Interviewer: How does a binder grip a helix that displays greasy side chains right beside charged ones? That is the problem at this site on a DUF2622 domain-containing protein, and our binder is a nanobody.

The target sequence: MASYTIRVELKDQTDRMRTELLFTMLDNGFSRSVVCERGFTYALPSNEFIYVGTEKIALLMNRIVMLISKFSDNPSVLVTRSDERCWSGLRVVHLE

The starting nanobody: QVQLVESGGGLVQAGDSLRLSCAASGRTSGTKLAGWFRQALGKEREFVAVIQLQEGYTYYTDSVKGRFTISRDNAKNTVYLQMNSLKPEDTAVYYCARDKRKYASLFGKEEAYGYWGQGTQVTVSS

Predicted structure:
Amino acid sequence: MASYTIRVELKDQTDRMRTELLFTMLDNGFSRSVVCERGFTYALPSNEFIYVGTEKIALLMNRIVMLISKFSDNPSVLVTRSDERCWSGLRVVHLE
Amino acid sequence: QVQLVESGGGLVQAGDSLRLSCAASGRTSGTKLAGWFRQALGKEREFVAVIQLQEGYTYYTDSVKGRFTISRDNAKNTVYLQMNSLKPEDTAVYYCARDKRKYASLFGKEEAYGYWGQGTQVTVSS
Repeated sequence: MASYTIRVELKDQTDRMRTELLFTMLDNGFSRSVVCERGFTYALPSNEFIYVGTEKIALLMNRIVMLISKFSDNPSVLVTRSDERCWSGLRVVHLE
Repeated sequence: QVQLVESGGGLVQAGDSLRLSCAASGRTSGTKLAGWFRQALGKEREFVAVIQLQEGYTYYTDSVKGRFTISRDNAKNTVYLQMNSLKPEDTAVYYCARDKRKYASLFGKEEAYGYWGQGTQVTVSS
């Protein structure tokens, strides 16, 4: 069980492509938020996601590239295994 | 097995507002997206707006951006399209749609949606 931070950059990103990325990642078990130790939820920066699971990092990266390739050519994808996260300036969100 | 029923269509004048409703019944637990499409006479059906039902993210086609607002009431299993500043070019049959369990990545395409309403007519006179 590992936690990963995923950063994506799309070539010539449009608002439509950004929304496609968002909906695709959410549908595939990726998260757009972090929760602090006090239970507040914060939105990640644009085009960043979190994945918690047992997938090996290289396989996870390959799967993300495959998903994004349906709507964007040659995406830039960075997957980092995260032991600890710290943040400042993120927006508090209220999920319904 | 989801049934969708649109309501709220009608005849209005340019500049008026109208609110469409789409009530869903049946087994909706697997649906993640709700969308609105429209079809003007003699044209192909086109994407209007979408909402991601759990987290509320939305997207709109350019021609309605700033004038239309999609929203949902998950307790009532209902999705709305608030249409402000209506123009004659908004005249169409409006359809609501829901995805069918397995999410397709192209939300603006009809193929992403497995459940459709029968449509409600919106007519905007000048």

Designer: It has to cover hydrophobic surface without stranding charges away from water or a partner. All the structures and binding effects we discuss are computed predictions, not measurements. Numbering runs sequentially along each chain, without an antibody scheme, and each candidate is compared with the template, the best design so far.

Interviewer: Where does the starting nanobody touch?

Designer: Its Leu33, Val50, Gln52, Tyr57 and Phe107 surround target Phe23. Binder Tyr59 and Glu55 lie on either side along the helix, while Lys32 and framework Arg72 form salt bridges with target Asp27 and Glu96, respectively.

Interviewer: What comes of Glu55 to Asp in CDR2, with Tyr103 to Trp and Phe107 to Leu in CDR3?

Designer: The combination is predicted to be severely damaging. In the template, Glu55 rests on target Leu26, Tyr103 grazes target Asp27, and Phe107 covers target Thr19, Glu20 and Phe23. The candidate cannot be placed reliably, so its contacts are unknown and no single substitution takes the blame.

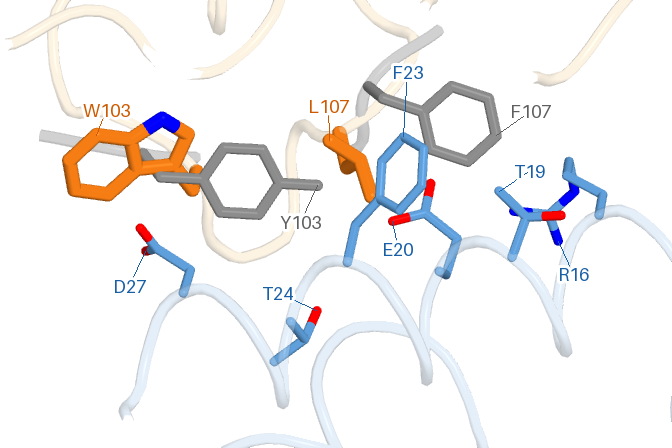
Tyr103 to Trp and Phe107 to Leu, laid onto the template's pose, with old side chains gray, new ones orange, and target residues including Glu20, Phe23 and Asp27 blue. Throughout, dashed lines are the polar contacts of just the one model drawn; the description keeps to bonds found in a majority of the models.

Interviewer: And Tyr57 to Leu, in CDR2?

Designer: That is predicted to weaken binding. Tyrosine spans target Leu22, Phe23 and Leu26; leucine loses Leu26 and meets target Arg32, which also gains a salt bridge with binder Glu55. A broad ring probably covers this hydrophobic patch better than a branched chain.

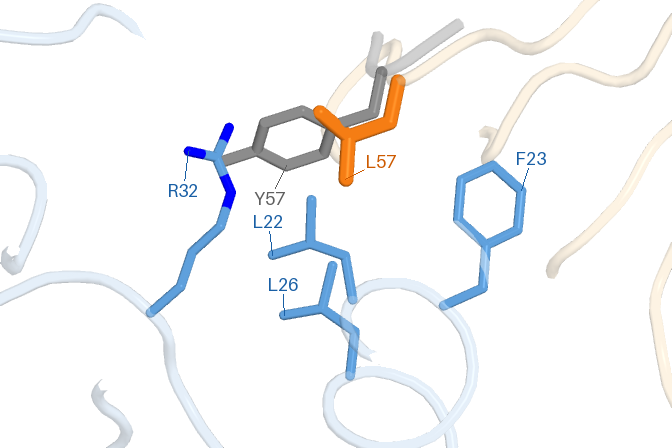
Tyr57 to Leu beside target Leu22, Phe23, Leu26 and Arg32.

Interviewer: What about Tyr103 to Ser?

Designer: It is predicted to be advantageous, and this candidate becomes the template. Tyrosine only brushes target Asp27, and serine has no lasting contact. Elsewhere, binder Leu106 settles against target Glu20 and Phe71, while binder Arg72 loses its salt bridge. Removing a bulky, little-used ring may let CDR3 sit more comfortably.

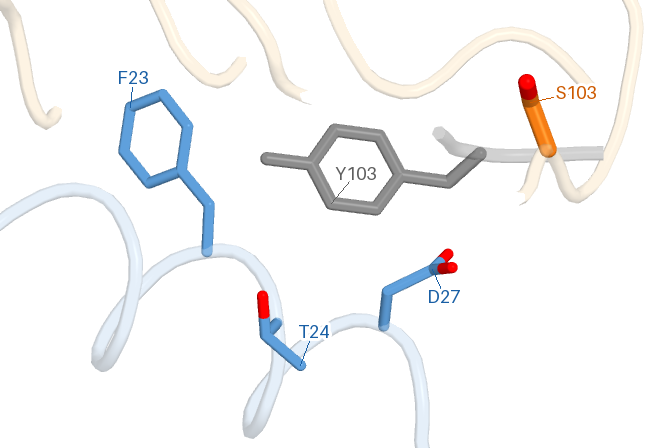
Tyr103 to Ser near target Phe23, Thr24 and Asp27.

Interviewer: How does Gln52 to Arg fare in CDR2?

Designer: It is predicted to strengthen binding and is carried forward. Arginine keeps glutamine's contacts with target Phe23 and Leu26 and adds a salt bridge to Asp27. Its hydrocarbon stem and positive tip plausibly suit this boundary between greasy and acidic surface. Binder Lys65, Asn74 and Ala104 also pick up target Asp15, Glu96 and Phe23, respectively, while binder Leu106 lets go.

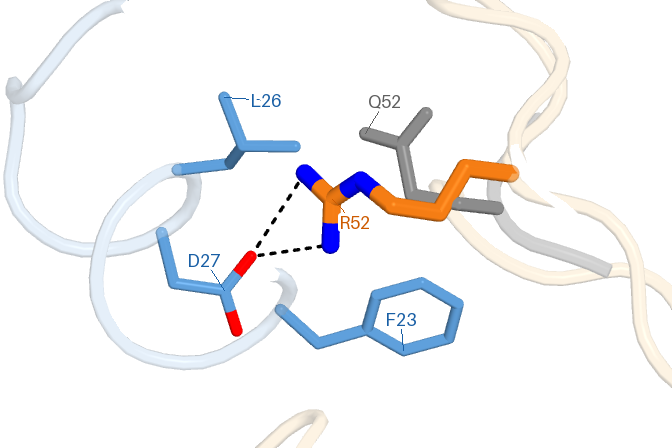
Gln52 to Arg with target Phe23, Leu26 and Asp27.

Interviewer: Suppose Arg52 to His, Tyr57 to Phe and Ala104 to Met come together.

Designer: The predicted effect is damaging. Positions 52 and 57 keep their hydrophobic contacts, and Met104 in CDR3 reaches beyond target Phe23 to Leu26 and Asp27, with a backbone hydrogen bond to the latter. But histidine, usually neutral, loses the salt bridge. That is a likely cost, though it isn't isolated here.

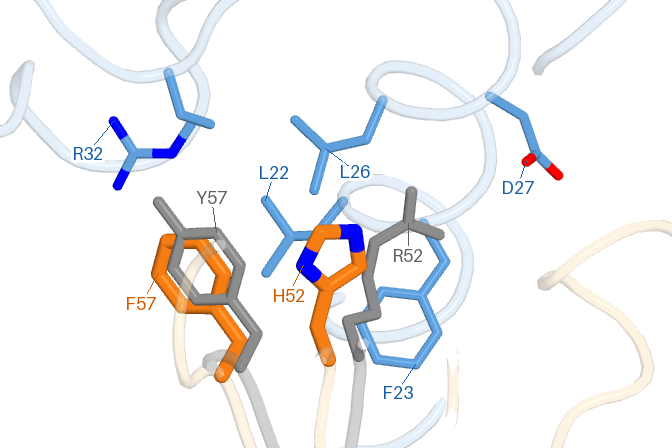
Tyr57 to Phe and Arg52 to His near target Leu22, Phe23, Leu26 and Asp27.

Interviewer: What does Leu106 to Gly do in CDR3?

Designer: It is predicted to be tolerated, with no real gain, so the template stays. Leucine has no stable contact by now, and glycine merely skims target Glu20. Binder Ala104 slips off target Phe23 at no apparent cost.

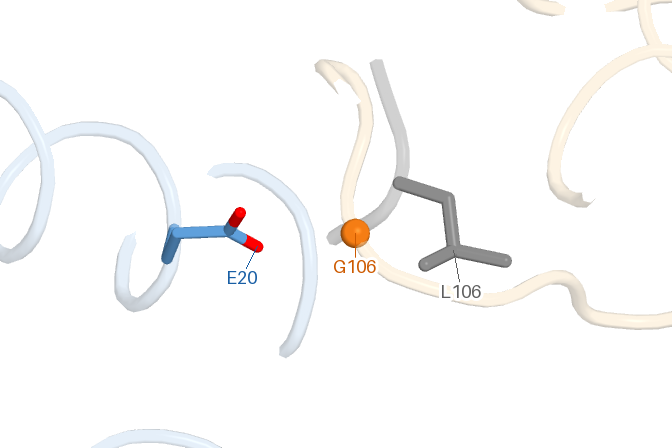
Leu106 to Gly beside target Glu20.

Interviewer: And Phe107 to Tyr?

Designer: Binding is predicted to weaken. The ring still lies on target Thr19, Glu20 and Phe23 but loses Arg16, and binder Tyr57 comes away from Phe23. Accommodating the added hydroxyl may shift the ring and disturb the surrounding fit.

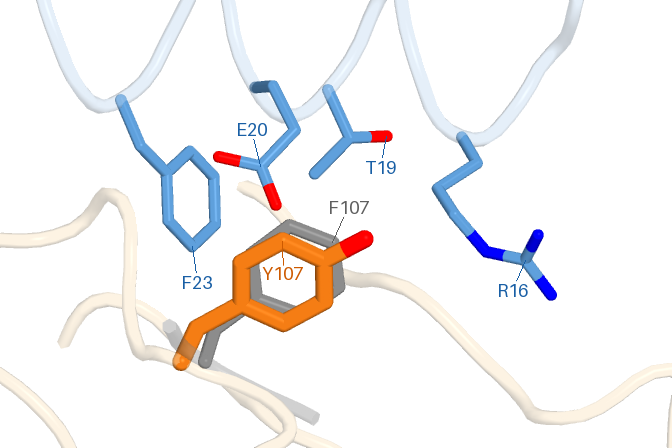
Phe107 to Tyr with target Arg16, Thr19, Glu20 and Phe23.

Interviewer: What of Arg52 to Leu, Ala104 to Leu and Phe107 to Gln?

Designer: Together they are predicted to weaken binding greatly. No trustworthy arrangement of the complex emerges. All three original residues touch target Phe23, and the candidate removes both an aromatic ring and a charge paired with target Asp27. Either loss could matter.

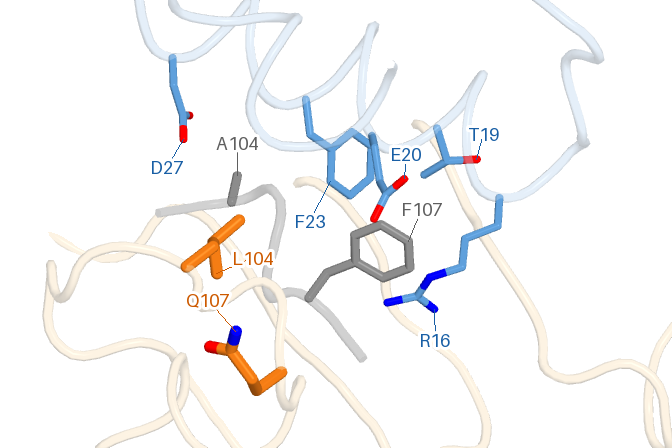
Phe107 to Gln and Ala104 to Leu, overlaid on the template's pose near target Thr19, Glu20, Phe23 and Asp27.

Interviewer: How about Glu55 to Gly?

Designer: That substitution is predicted to be damaging. Glutamate leans on target Leu26, presumably through its methylene groups, and glycine has nothing to put there. Binder Phe107 also loses target Arg16. Extra flexibility in CDR2 might contribute.

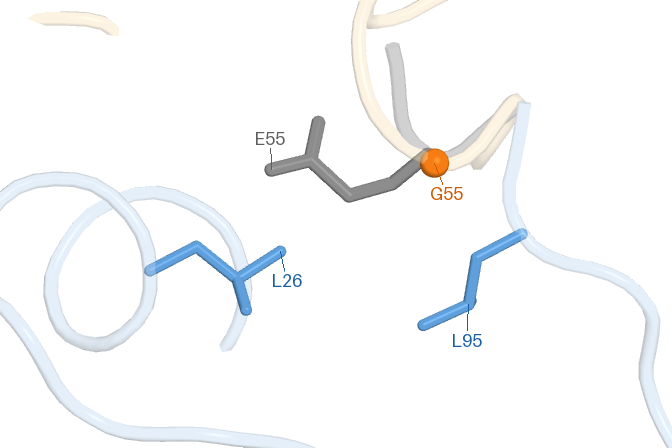
Glu55 to Gly near target Leu26 and Leu95.

Interviewer: Take Lys32 to Arg in CDR1, with Leu106 to Gly and Ala112 to Arg in CDR3.

Designer: This set is predicted to be advantageous, and all three enter the template. Binder Arg32 retains lysine's salt bridge to target Asp27 and also presses against that residue. Arg112 adds another bridge to it, where alanine has no steady contact. Gly106 grazes target Glu20, and binder Asn74 and Ala104 lose their contacts. Since the glycine alone changes little, the arginines probably supply the gain, though their shares cannot be separated.

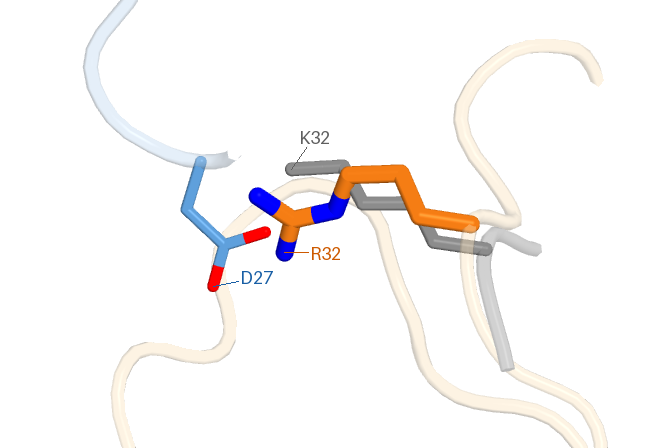
Binder Lys32 to Arg beside target Asp27.

Interviewer: What happens with Glu55 to Gly, Asp99 to Asn and Ala104 to Thr?

Designer: They are predicted to weaken binding. Thr104 gains contact with target Asp27, while CDR3 position 99 stays unengaged. Gly55 gives up target Leu26 for a faint touch on Glu96. That loss is a reasonable suspect, given the earlier result for this glycine.

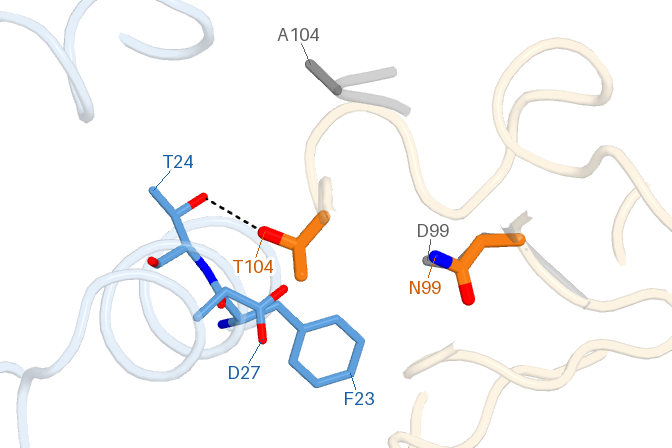
Ala104 to Thr and Asp99 to Asn near target Phe23, Thr24 and Asp27, with the template laid onto the candidate's pose.

Interviewer: And Ala104 to Thr by itself?

Designer: Alone it is predicted to be tolerated, and it isn't adopted. Alanine has no persistent contact in this template, and threonine only just reaches target Lys70, so the position looks peripheral.

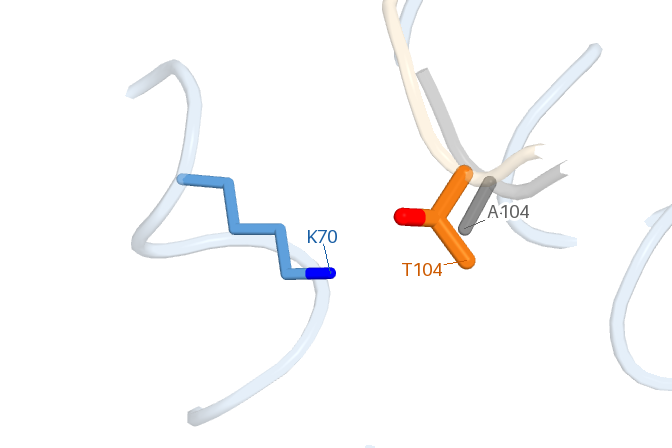
Ala104 to Thr beside target Lys70.

Interviewer: What if Leu33 to Ile, in CDR1, accompanies Glu55 to Gly and Ala104 to Thr?

Designer: That candidate is predicted to be strongly damaging. Isoleucine keeps leucine's contact with target Phe23, Thr104 brushes target Lys70, and Gly55 again trades target Leu26 for a glancing approach to Glu96. These contacts don't explain so large a drop.

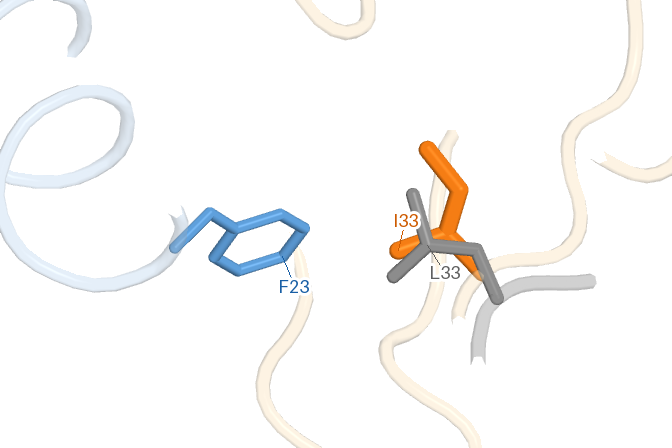
Leu33 to Ile against target Phe23.

Interviewer: How about Tyr59 to Phe in CDR2, with Gly106 to Glu and Gly108 to Ser in CDR3?

Designer: Predicted binding is essentially unchanged, so the template stands. Phenylalanine preserves the contacts with target Asp15, Arg16 and Thr19. Ser108 turns a slight touch on target Arg16 into a hydrogen bond, and binder Phe107 gains a backbone hydrogen bond to target Glu20. Glu106 meets target Phe71 and Glu20, but brings negative charges together. Gains and repulsion may cancel.

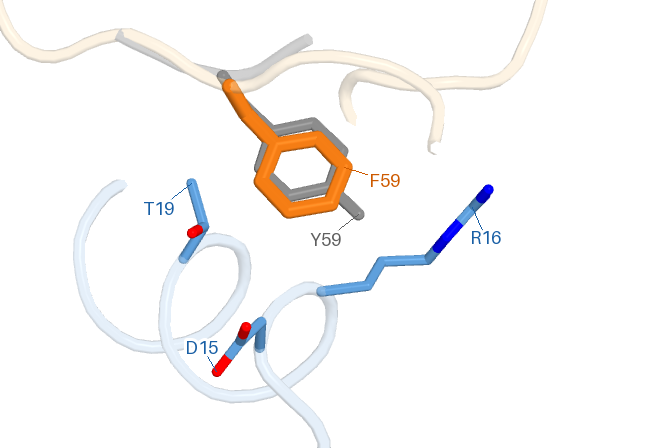
Tyr59 to Phe with target Asp15, Arg16 and Thr19.

Interviewer: What does Leu33 to Ile do alone?

Designer: It is predicted to be tolerated, without displacing the template. Either isomer contacts target Phe23, although binder Tyr57 loses its hold on that ring. The earlier steep drop therefore seems to depend on the accompanying substitutions.

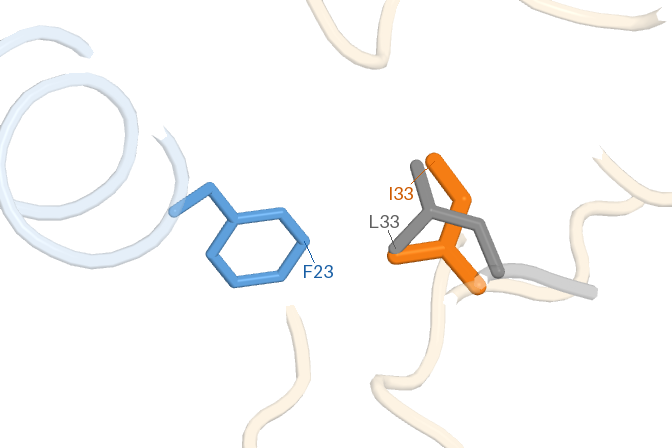
Leu33 to Ile next to target Phe23.

Interviewer: And Tyr59 to Met?

Designer: Here binding is predicted to weaken. Methionine keeps target Arg16 and Thr19 but loses Asp15. Because phenylalanine retains all of these, the ring's breadth probably matters more than the hydroxyl.

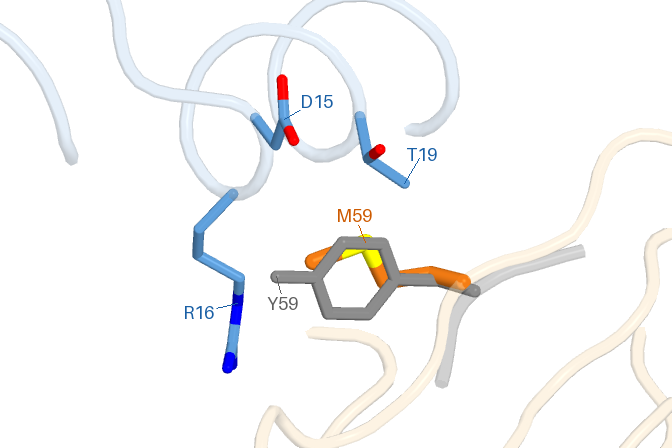
Tyr59 to Met near target Asp15, Arg16 and Thr19.

Interviewer: Which design comes out best overall?

Designer: The one carrying Lys32 to Arg, Gln52 to Arg, Tyr103 to Ser, Leu106 to Gly and Ala112 to Arg. It is predicted to bind far better than the start, with a confidently modelled interface.

Its sequence: QVQLVESGGGLVQAGDSLRLSCAASGRTSGTRLAGWFRQALGKEREFVAVIRLQEGYTYYTDSVKGRFTISRDNAKNTVYLQMNSLKPEDTAVYYCARDKRKSASGFGKEERYGYWGQGTQVTVSS

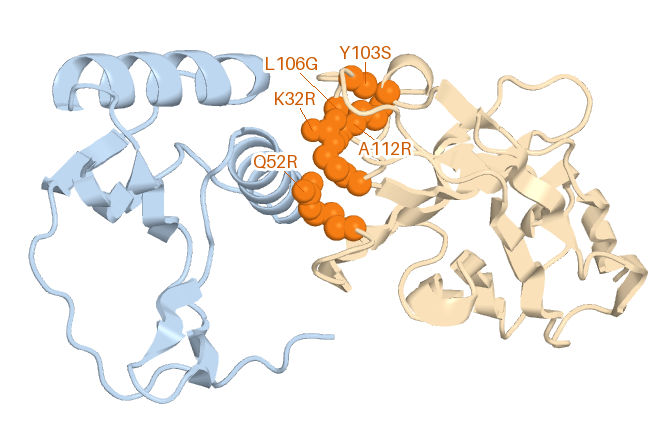
The whole final complex, with the target pale blue, the binder pale orange, and side chains that differ from the start as orange spheres.

Interviewer: So what does this target want from a binder?

Designer: The predictions favor hydrophobic cover around target Phe23 and Leu26, with positive charge beside Asp27. On the binder, that means aliphatic side chains at 33 and 50, aromatic rings at 57 and 59, phenylalanine at 107, and glutamate at 55 reaching target Leu26. Arginines at 32, 52 and 112 supply the charge, while small residues suffice at 103 and 106. The predictions disfavor replacing the rings at 57 or 59 with nonaromatic chains, adding a hydroxyl at 107, putting glycine at 55, and combinations that remove the charge at 52 or the ring at 107.